The target is a bacterial acyl-CoA thioesterase.

Target sequence: MADLSENPDFEFQVLESHLDSFGHVNNANYLRLFEDARWELMTSRGYGLKEVHSRKIGPVLLECSLKFRKELKNREHVKIRTAVLSNNGKITTLRQTMINEKGEEACIGDFTFGLFDLNARKLIEYTPEWKFVLGI

Starting nanobody, numbered sequentially along its chain: QVQLVETGGGLVQAGGSLRLSCATSGFLYSSYIMGWYRQAPGKERELVASIRGYGVTEYADSVKGRFTISRDNAKNTISLEMNSLKPDDTAVYYCNIERAYYGGENNWGQGTQVTVSS

Predicted complex (target, then binder):
Amino acid sequence: MADLSENPDFEFQVLESHLDSFGHVNNANYLRLFEDARWELMTSRGYGLKEVHSRKIGPVLLECSLKFRKELKNREHVKIRTAVLSNNGKITTLRQTMINEKGEEACIGDFTFGLFDLNARKLIEYTPEWKFVLGI
Amino acid sequence: QVQLVETGGGLVQAGGSLRLSCATSGFLYSSYIMGWYRQAPGKERELVASIRGYGVTEYADSVKGRFTISRDNAKNTISLEMNSLKPDDTAVYYCNIERAYYGGENNWGQGTQVTVSS
């Protein structure tokens, strides 16, 4: 399976609805935008919301951290790059980076996941389908 | 606001083909889900086909194998190739952009009439 970094970057435009009263992207919306990028990536690799529901197995977020480096402006064209930062076969950390129009890293988010069995209500070992999503 | 303009509708005999096009006024971000919907008289608007930023498509069961949605980001257009048309395909067809996920909004075109005669 191709490395996650070989996927095209996720592209969005900063909208007024993303902004706080100072004209800066609200901190919670950074998390939403990173999550949007992850779900689109998973969907493109055959593991969207439909597959989570039908398989009863999906990712669960265990922890995250954000580093804010540059502000993002209203209407700015932004790219999110997603890559595997670390993986131990059961827990994976993805690094997602928002890249502004100047090519600068505006925000770096690290998101740590396990694979969750919705029926058994526990973390499980990775399935072939999930390994395919992660490119490992 | 992204503006959407549909073209390519018209009258066609059953078994015929049409190609609908939707020109957009802005960049087609990969966060957009683009779609064609249709509404026949007395019926609710229904999804015909959608295409995501990375090219994943969905089709209504009634059009699978006959219709193809495509997306040309370089030209800011989406298209619906309609083959083997049936009278039941008669409807107003609408182009739609949905910004996927939270903060997203729907933008609709004005619609184009497709009429399939028997």
């Amino acid at each position: 399976m191709a490395d996650l970094s070989e996927n095209p970057d996720f592209e969005f435009q900063v909208l007024e609805s993303h902004l706080d009263s100072f004209g800066h992207v609200n901190n919670a919306n950074y998390l939403r935008l990173f999550e949007d990028a992850r779900w689109e990536l998973m969907t493109s690799r055959g593991y969207g919301l439909k597959e989570v529901h039908s398989r009863k197995i999906g990712p669960v977020l265990l922890e995250c951290s954000l580093k804010f480096r540059k502000e993002l402006k209203n209407r700015e064209h932004v790219k999110i790059r997603t890559a595997v930062l670390s993986n131990n076969g059961k827990i994976t950390t993805l690094r997602q980076t928002m890249i502004n129009e100047k090519g600068e890293e505006a925000c770096i988010g690290d998101f740590t996941f396990g694979l969750f069995d919705l029926n058994a209500r526990k973390l499980i070992e990775y399935t072939p389908e999930w390994k395919f999503v992660l490119g490992i | 606001q992204v503006q959407l303009v549909e073209t390519g509708g018209g009258l066609v005999q059953a078994g015929g083909s049409l190609r609908l096009s939707c020109a957009t006024s802005g960049f087609l971000y990969s966060s957009y889900i683009m779609g064609w919907y249709r509404q026949a008289p007395g019926k609710e608007r229904e999804l015909v086909a959608s295409i995501r930023g990375y090219g994943v498509t969905e089709y209504a069961d009634s059009v699978k194998g006959r219709f193809t949605i495509s997306r040309d980001n370089a030209k800011n257009t989406i298209s619906l190739e309609m083959n083997s048309l049936k009278p039941d395909d008669t409807a107003v067809y609408y182009c739609n952009i949905e910004r996927a996920y939270y903060g997203g909004e729907n933008n609709w075109g004005q619609g184009t009439q497709v009429t399939v005669s028997s």

All structures and binding effects here are model predictions, and experiments might show something different.

Binding after Y101W/Y102S/S30K is predicted to be much worse than that of the reference, the best design so far and here the starting nanobody. In the reference, CDR3 Tyr101 packs on the target's Asp36 and Trp39 and hydrogen bonds to Glu40, while Tyr102 rests against target Arg32. CDR1 Ser30 pairs with the backbone of target Glu11. Tryptophan lacks the tyrosine hydroxyl and serine offers little packing surface, but the mutant has no reliable pose in which to check either explanation.

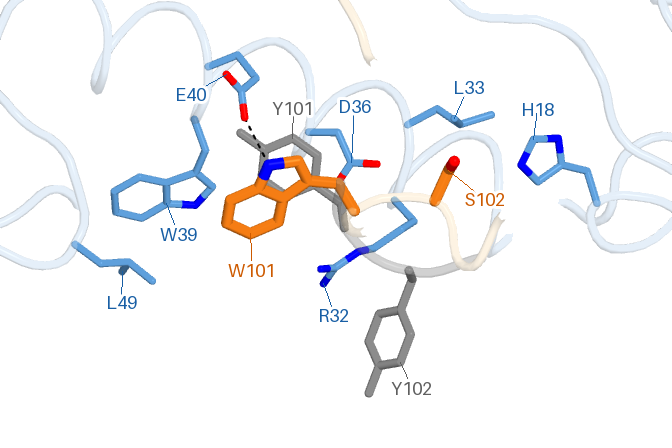
Y101W and Y102S near target Arg32, Asp36, Trp39 and Glu40, with old side chains gray, new ones orange and target residues blue. Each close-up shows one of several predicted models, with close polar atoms joined by dashes; the text follows the consensus of the predictions, so the two can differ.

Y29T/V56P/R99K has a strongly unfavorable predicted effect on binding, and the model cannot place it with confidence. The binder's Tyr29 normally covers target Glu11, Phe12, Gln13 and His77, a stretch of strand surface that threonine is probably too small to span. Proline also constrains CDR2 where Val56 meets target Ser44, and lysine shortens the side chain lying on target Leu15.

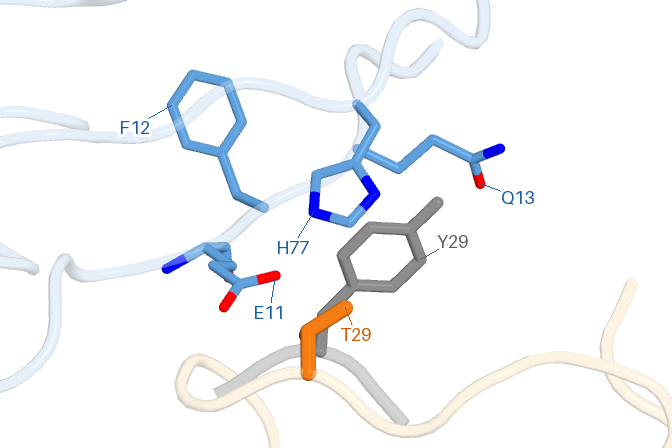
Y29T overlaid on the reference pose, with target Glu11, Phe12, Gln13 and His77.

With Y54M/E58Y, modelled target engagement is sharply reduced. CDR2 Tyr54 sits among the target's Pro8, Glu40, Leu41 and Ser44 and hydrogen bonds to the backbone of Pro8 and Phe10. Flexible methionine may fill this site less well than a flat ring, and binder Glu58 gives up the charge behind its salt bridge to target Lys50. No dependable pose emerges to separate these costs.

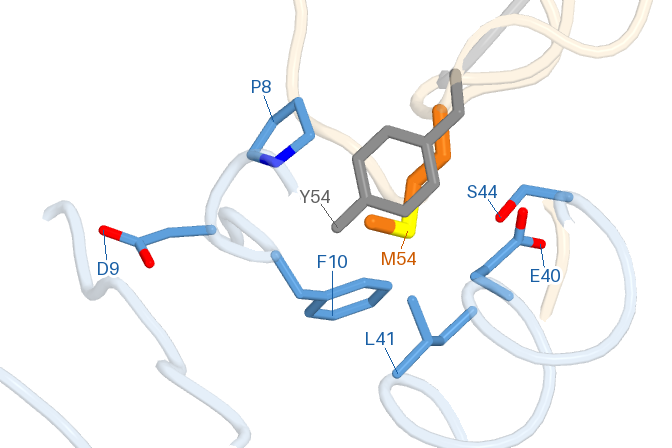
Y54M among target Pro8, Phe10, Glu40, Leu41 and Ser44.

The Y54F/Y102R mutant's predicted affinity increases, and it becomes the reference. The binder's Phe54 loses the hydrogen bonds of tyrosine but keeps its packing partners and adds target Asp9 and Phe10. This suggests that the site values the ring more than the hydroxyl. Binder Arg102 only grazes target Arg32, where tyrosine had packed, so the contacts favor Phe54 as the explanation, although neither substitution is tested alone.

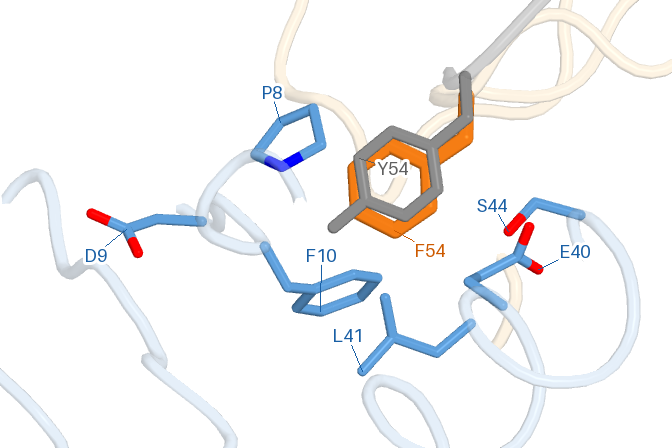
Y54F with target Pro8, Asp9, Phe10, Glu40, Leu41 and Ser44.

Y29T/F54K is expected to bind far less well than the reference and yields no trustworthy pose. Both substitutions remove a well-packed aromatic ring from the binder. Although target Asp9 and Glu40 are nearby, Lys54 would bring a charge close to target Phe10 and Leu41, which may be costly. Thr29 could also account for the loss.

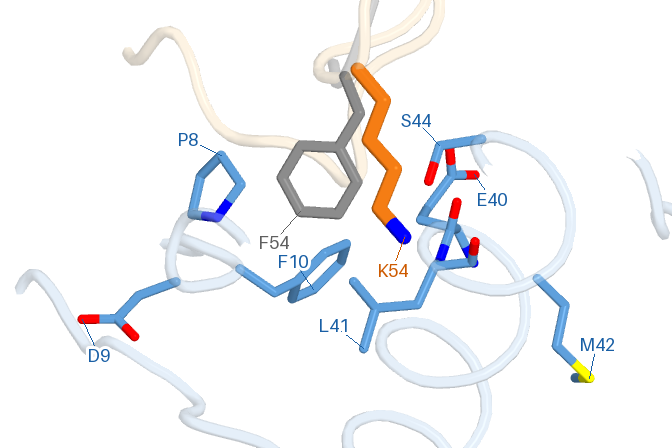
F54K overlaid on the reference pose, near target Asp9, Phe10, Glu40 and Leu41.

For S30V/F54Y/R99L, the computed effect on binding is highly unfavorable, with the binder's position left uncertain. Tyrosine at 54 is compatible with the starting pose, so that reversal seems unlikely to be the whole cause. Val30 puts a branched, nonpolar group where binder Ser30 hydrogen bonds to the backbone of target Glu11, and Leu99 may not reach target Leu15 as the longer arginine does.

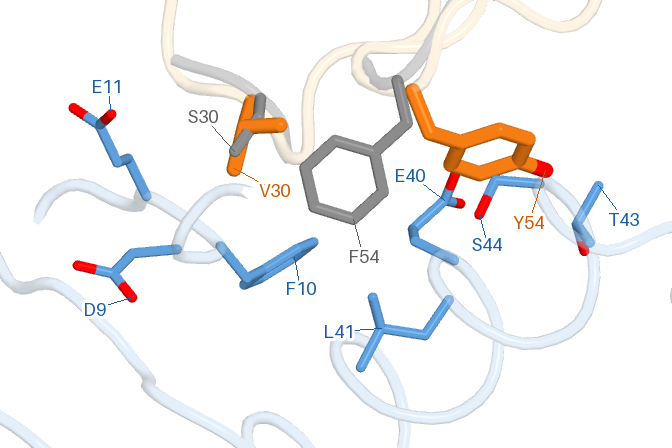
F54Y and S30V overlaid on the reference pose, near target Phe10, Glu11, Glu40 and Leu41.

S30Y/S31Y greatly reduces predicted engagement of the target. In the reference, both CDR1 serines hydrogen bond to the main chain of target Glu11, and Ser31 also tucks against target Phe10 and Phe12. Backbone pairing requires a close approach, which bulky rings plausibly obstruct, though the mutant's pose is too uncertain to show this.

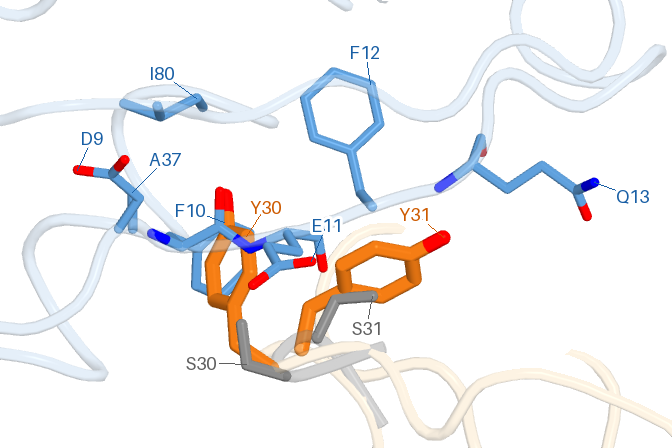
S30Y and S31Y overlaid on the reference pose, along target Asp9 to Gln13.

The modelled affinity of S31Y/F54L/G103L drops steeply, and no convincing complex forms. Binder Tyr31 may again crowd the target strand, while Leu54 keeps the hydrophobicity of phenylalanine without its broad face. CDR3 Gly103 has no stable target contact to lose, although leucine could restrict the shape of the loop.

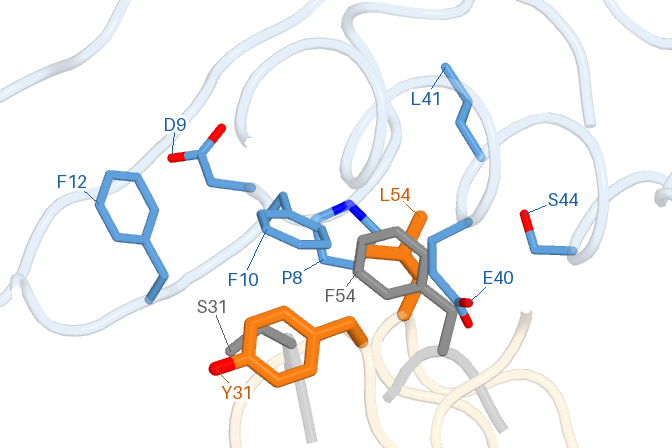
F54L and S31Y near target Pro8, Phe10, Phe12, Glu40 and Leu41.

Binding after A100R/Y101R/R102G is predicted to be better than that of the reference, and these substitutions are carried forward alongside Phe54. Where binder Ala100 only brushed target Asp36, Arg100 packs on target Ser17 and His18 and hydrogen bonds to Asn29 and to both the side chain and backbone of Ser17. Binder Arg101 trades the reference tyrosine's packing on target Asp36 for a salt bridge to Glu40. Gly102 makes no lasting contact, but the arginine it replaces made little. Long, positively charged hydrogen-bond donors appear to suit this polar, partly acidic surface, though the gain belongs to the substitutions as a set.

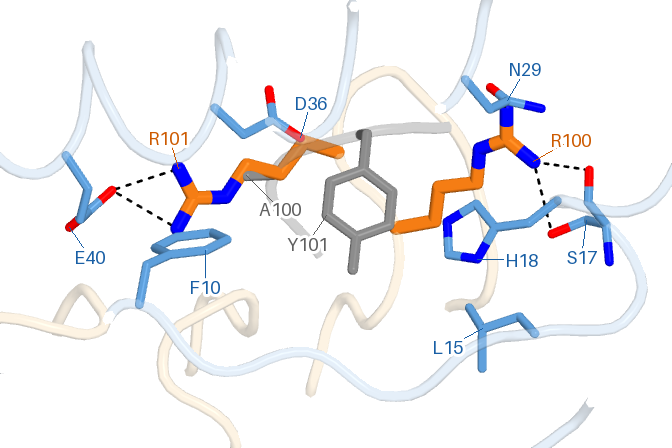
Y101R and A100R with target Ser17, His18, Asn29, Asp36 and Glu40.

S30G/S31L/R99L is computed to be very unfavorable for binding and cannot be placed reliably. In the binder, Gly30 removes a hydroxyl and loosens the backbone that pairs with target Glu11, while Leu31 adds bulk against target Phe10 and Phe12. Leu99 looks like a chemical match for target Leu15, but any benefit is hidden in this combination.

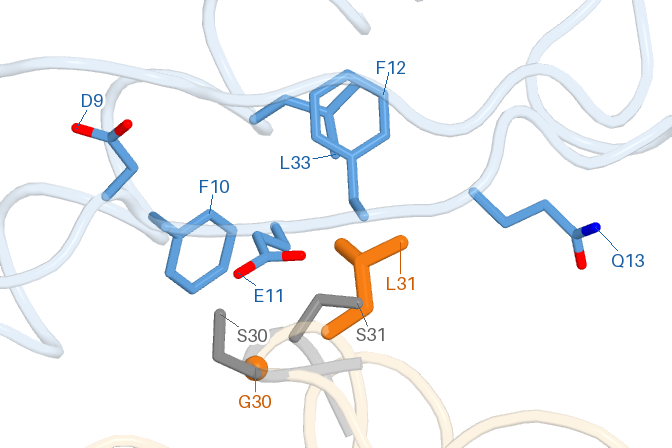
S31L and S30G overlaid on the reference pose, near target Phe10, Glu11 and Phe12.

Under R100G/R101Y, predicted target engagement falls far below the reference. Binder Gly100 loses the contacts with target Ser17, His18 and Asn29 and only skims Asp36. Binder Tyr101 packs on target His18 and Arg32 in place of the Glu40 salt bridge. CDR1 suffers too: Phe27 leaves target His77, and Ser31 loses its packing on target Phe12 and a hydrogen bond to Glu11. Because Gly102 is retained, this supports the arginine pair as the useful part of the CDR3 change, and suggests that the pair helps seat the whole nanobody.

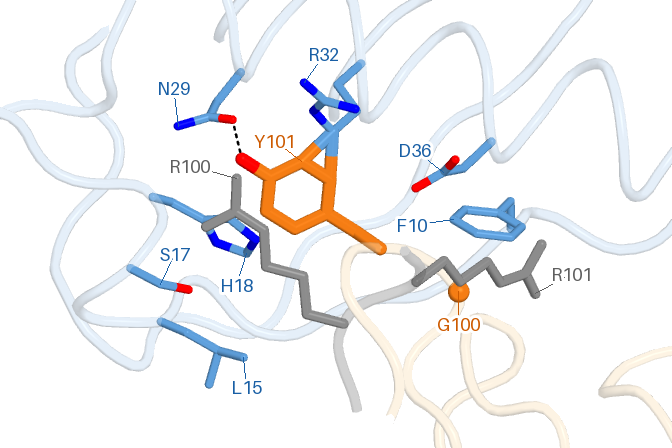
R101Y and R100G with target Ser17, His18, Asn29, Arg32 and Asp36.

The expected affinity of V56P/R100P/E105W decreases markedly, and its pose is unresolved. In the reference, binder Arg100 and Glu105 both hydrogen bond to target Ser17. Proline cannot donate such bonds, and tryptophan replaces an acidic acceptor with a large ring, so this patch probably loses its partners. Pro56 may separately disturb the binder's packing on target Thr43 and Ser44.

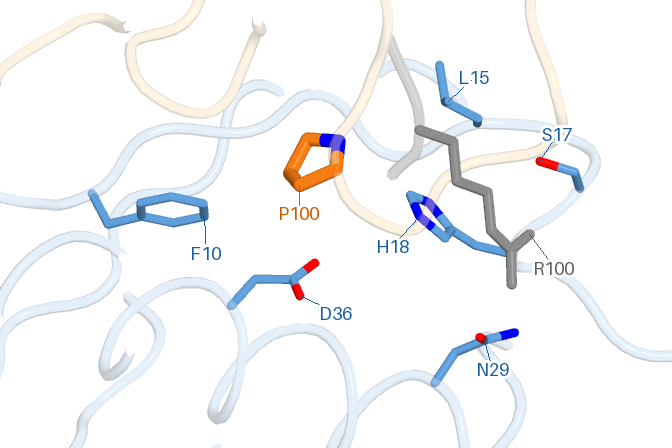
R100P overlaid on the reference pose, near target Ser17, His18 and Asn29.

S30T/S31W is predicted to bind much more poorly than the reference, with no well-defined placement. Threonine preserves the hydroxyl of binder Ser30, whereas tryptophan greatly enlarges Ser31 beside target Phe10 and Phe12. Crowding at 31 is the likelier cause, in line with the tyrosine and leucine mutants there, but threonine is not cleared.

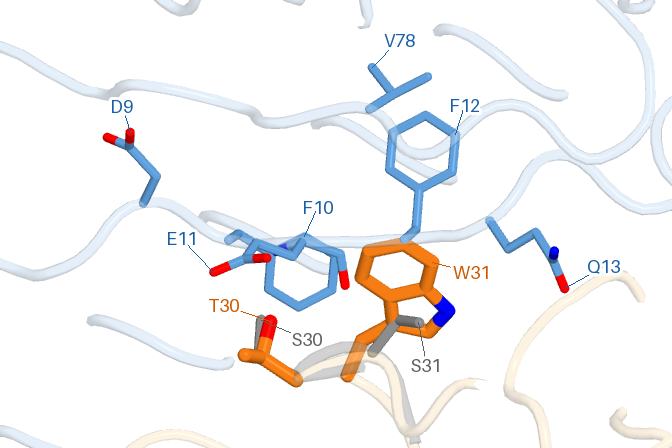
S31W and S30T overlaid on the reference pose, along target Asp9 to Gln13.

The modelled effect of F54Y/V56R/R101Y on binding is severely unfavorable. The binder regains the starting tyrosines at 54 and 101, giving up the charge that pairs Arg101 with target Glu40. Arg56 puts a long, charged chain where compact valine rests on the helix at target Thr43 and Ser44. Without a credible pose, the loss cannot be apportioned.

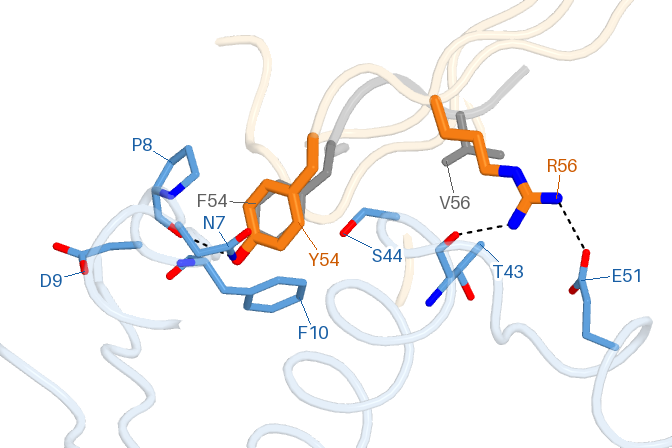
F54Y and V56R near target Pro8, Phe10, Thr43 and Ser44.

With S30D/F54W, computed engagement of the target is heavily reduced and the pose is unreliable. Binder Asp30 would place a negative charge beside target Glu11, with Asp9 not far away. Trp54 remains aromatic but may be too large for the space between the target's Pro8 loop and the helix bearing Leu41.

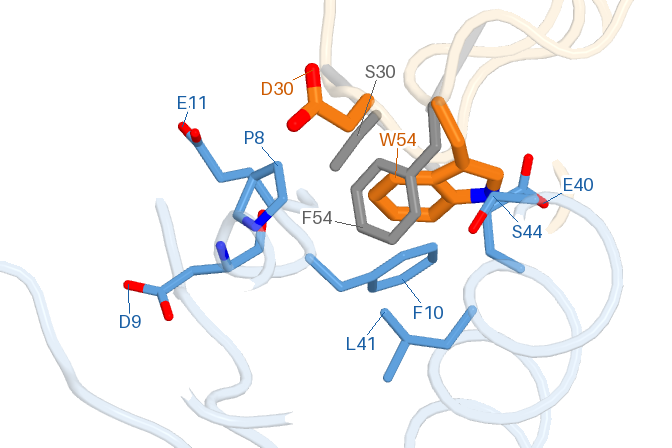
F54W and S30D overlaid on the reference pose, near target Pro8, Asp9, Glu11 and Leu41.

Predicted affinity decreases sharply for Y32H/F54H/R100Q, which also lacks a settled pose. Binder Tyr32 hardly reaches target Gln13, so its contacts explain little. His54 offers a smaller, more polar ring to target Phe10 and Leu41. Gln100 can still hydrogen bond, but is neutral and may be too short to connect target Ser17 and Asn29.

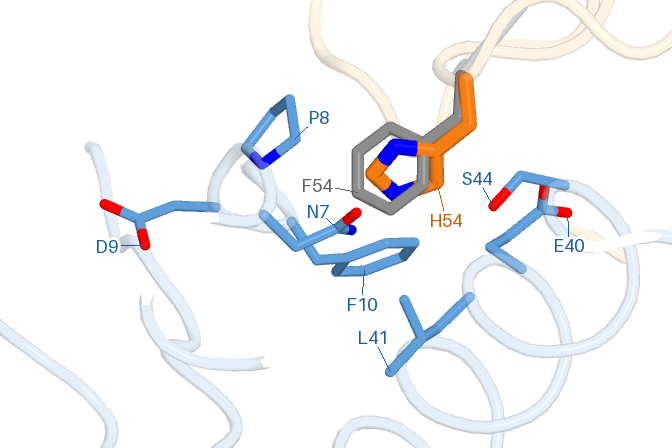
F54H among target Pro8, Phe10, Glu40, Leu41 and Ser44.

The best design overall carries Y54F/A100R/Y101R/Y102G. It is predicted to bind far better than the starting nanobody, with moderate confidence in the modelled interface.

Final sequence: QVQLVETGGGLVQAGGSLRLSCATSGFLYSSYIMGWYRQAPGKERELVASIRGFGVTEYADSVKGRFTISRDNAKNTISLEMNSLKPDDTAVYYCNIERRRGGGENNWGQGTQVTVSS

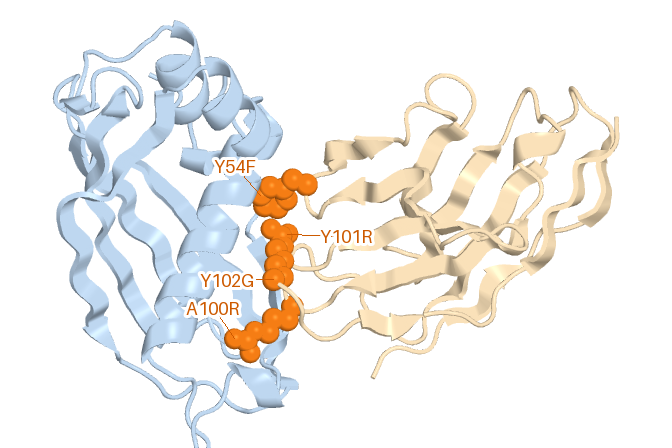
The final complex, with the target pale blue, the binder pale orange and side chains that differ from the start as orange spheres.

The predictions favor a binder that meets this target with all three CDRs. In CDR1, aromatic Phe27 and Tyr29 cover the surface around target Glu11 and His77, while small Ser30 and Ser31 pair with the Glu11 backbone. In CDR2, Phe54 fills the site around target Pro8, Phe10 and Leu41, with compact Val56 on target Thr43 and Ser44. Target Glu40 takes positive partners, binder Arg52 and Arg101. The polar patch at target Ser17, His18 and Asn29 suits a long donor, CDR3 Arg100, with binder Glu105 also bonding to Ser17 and Arg99 lying on target Leu15. Binder position 102 can do without a side chain.

The predictions argue against bulk at binder position 31, replacing Ser30, shrinking Tyr29, moving away from phenylalanine at 54, proline or arginine at 56, and removing the CDR3 arginines. Every mutant combines substitutions, so these cautions are inferences from patterns and are less certain for any single residue.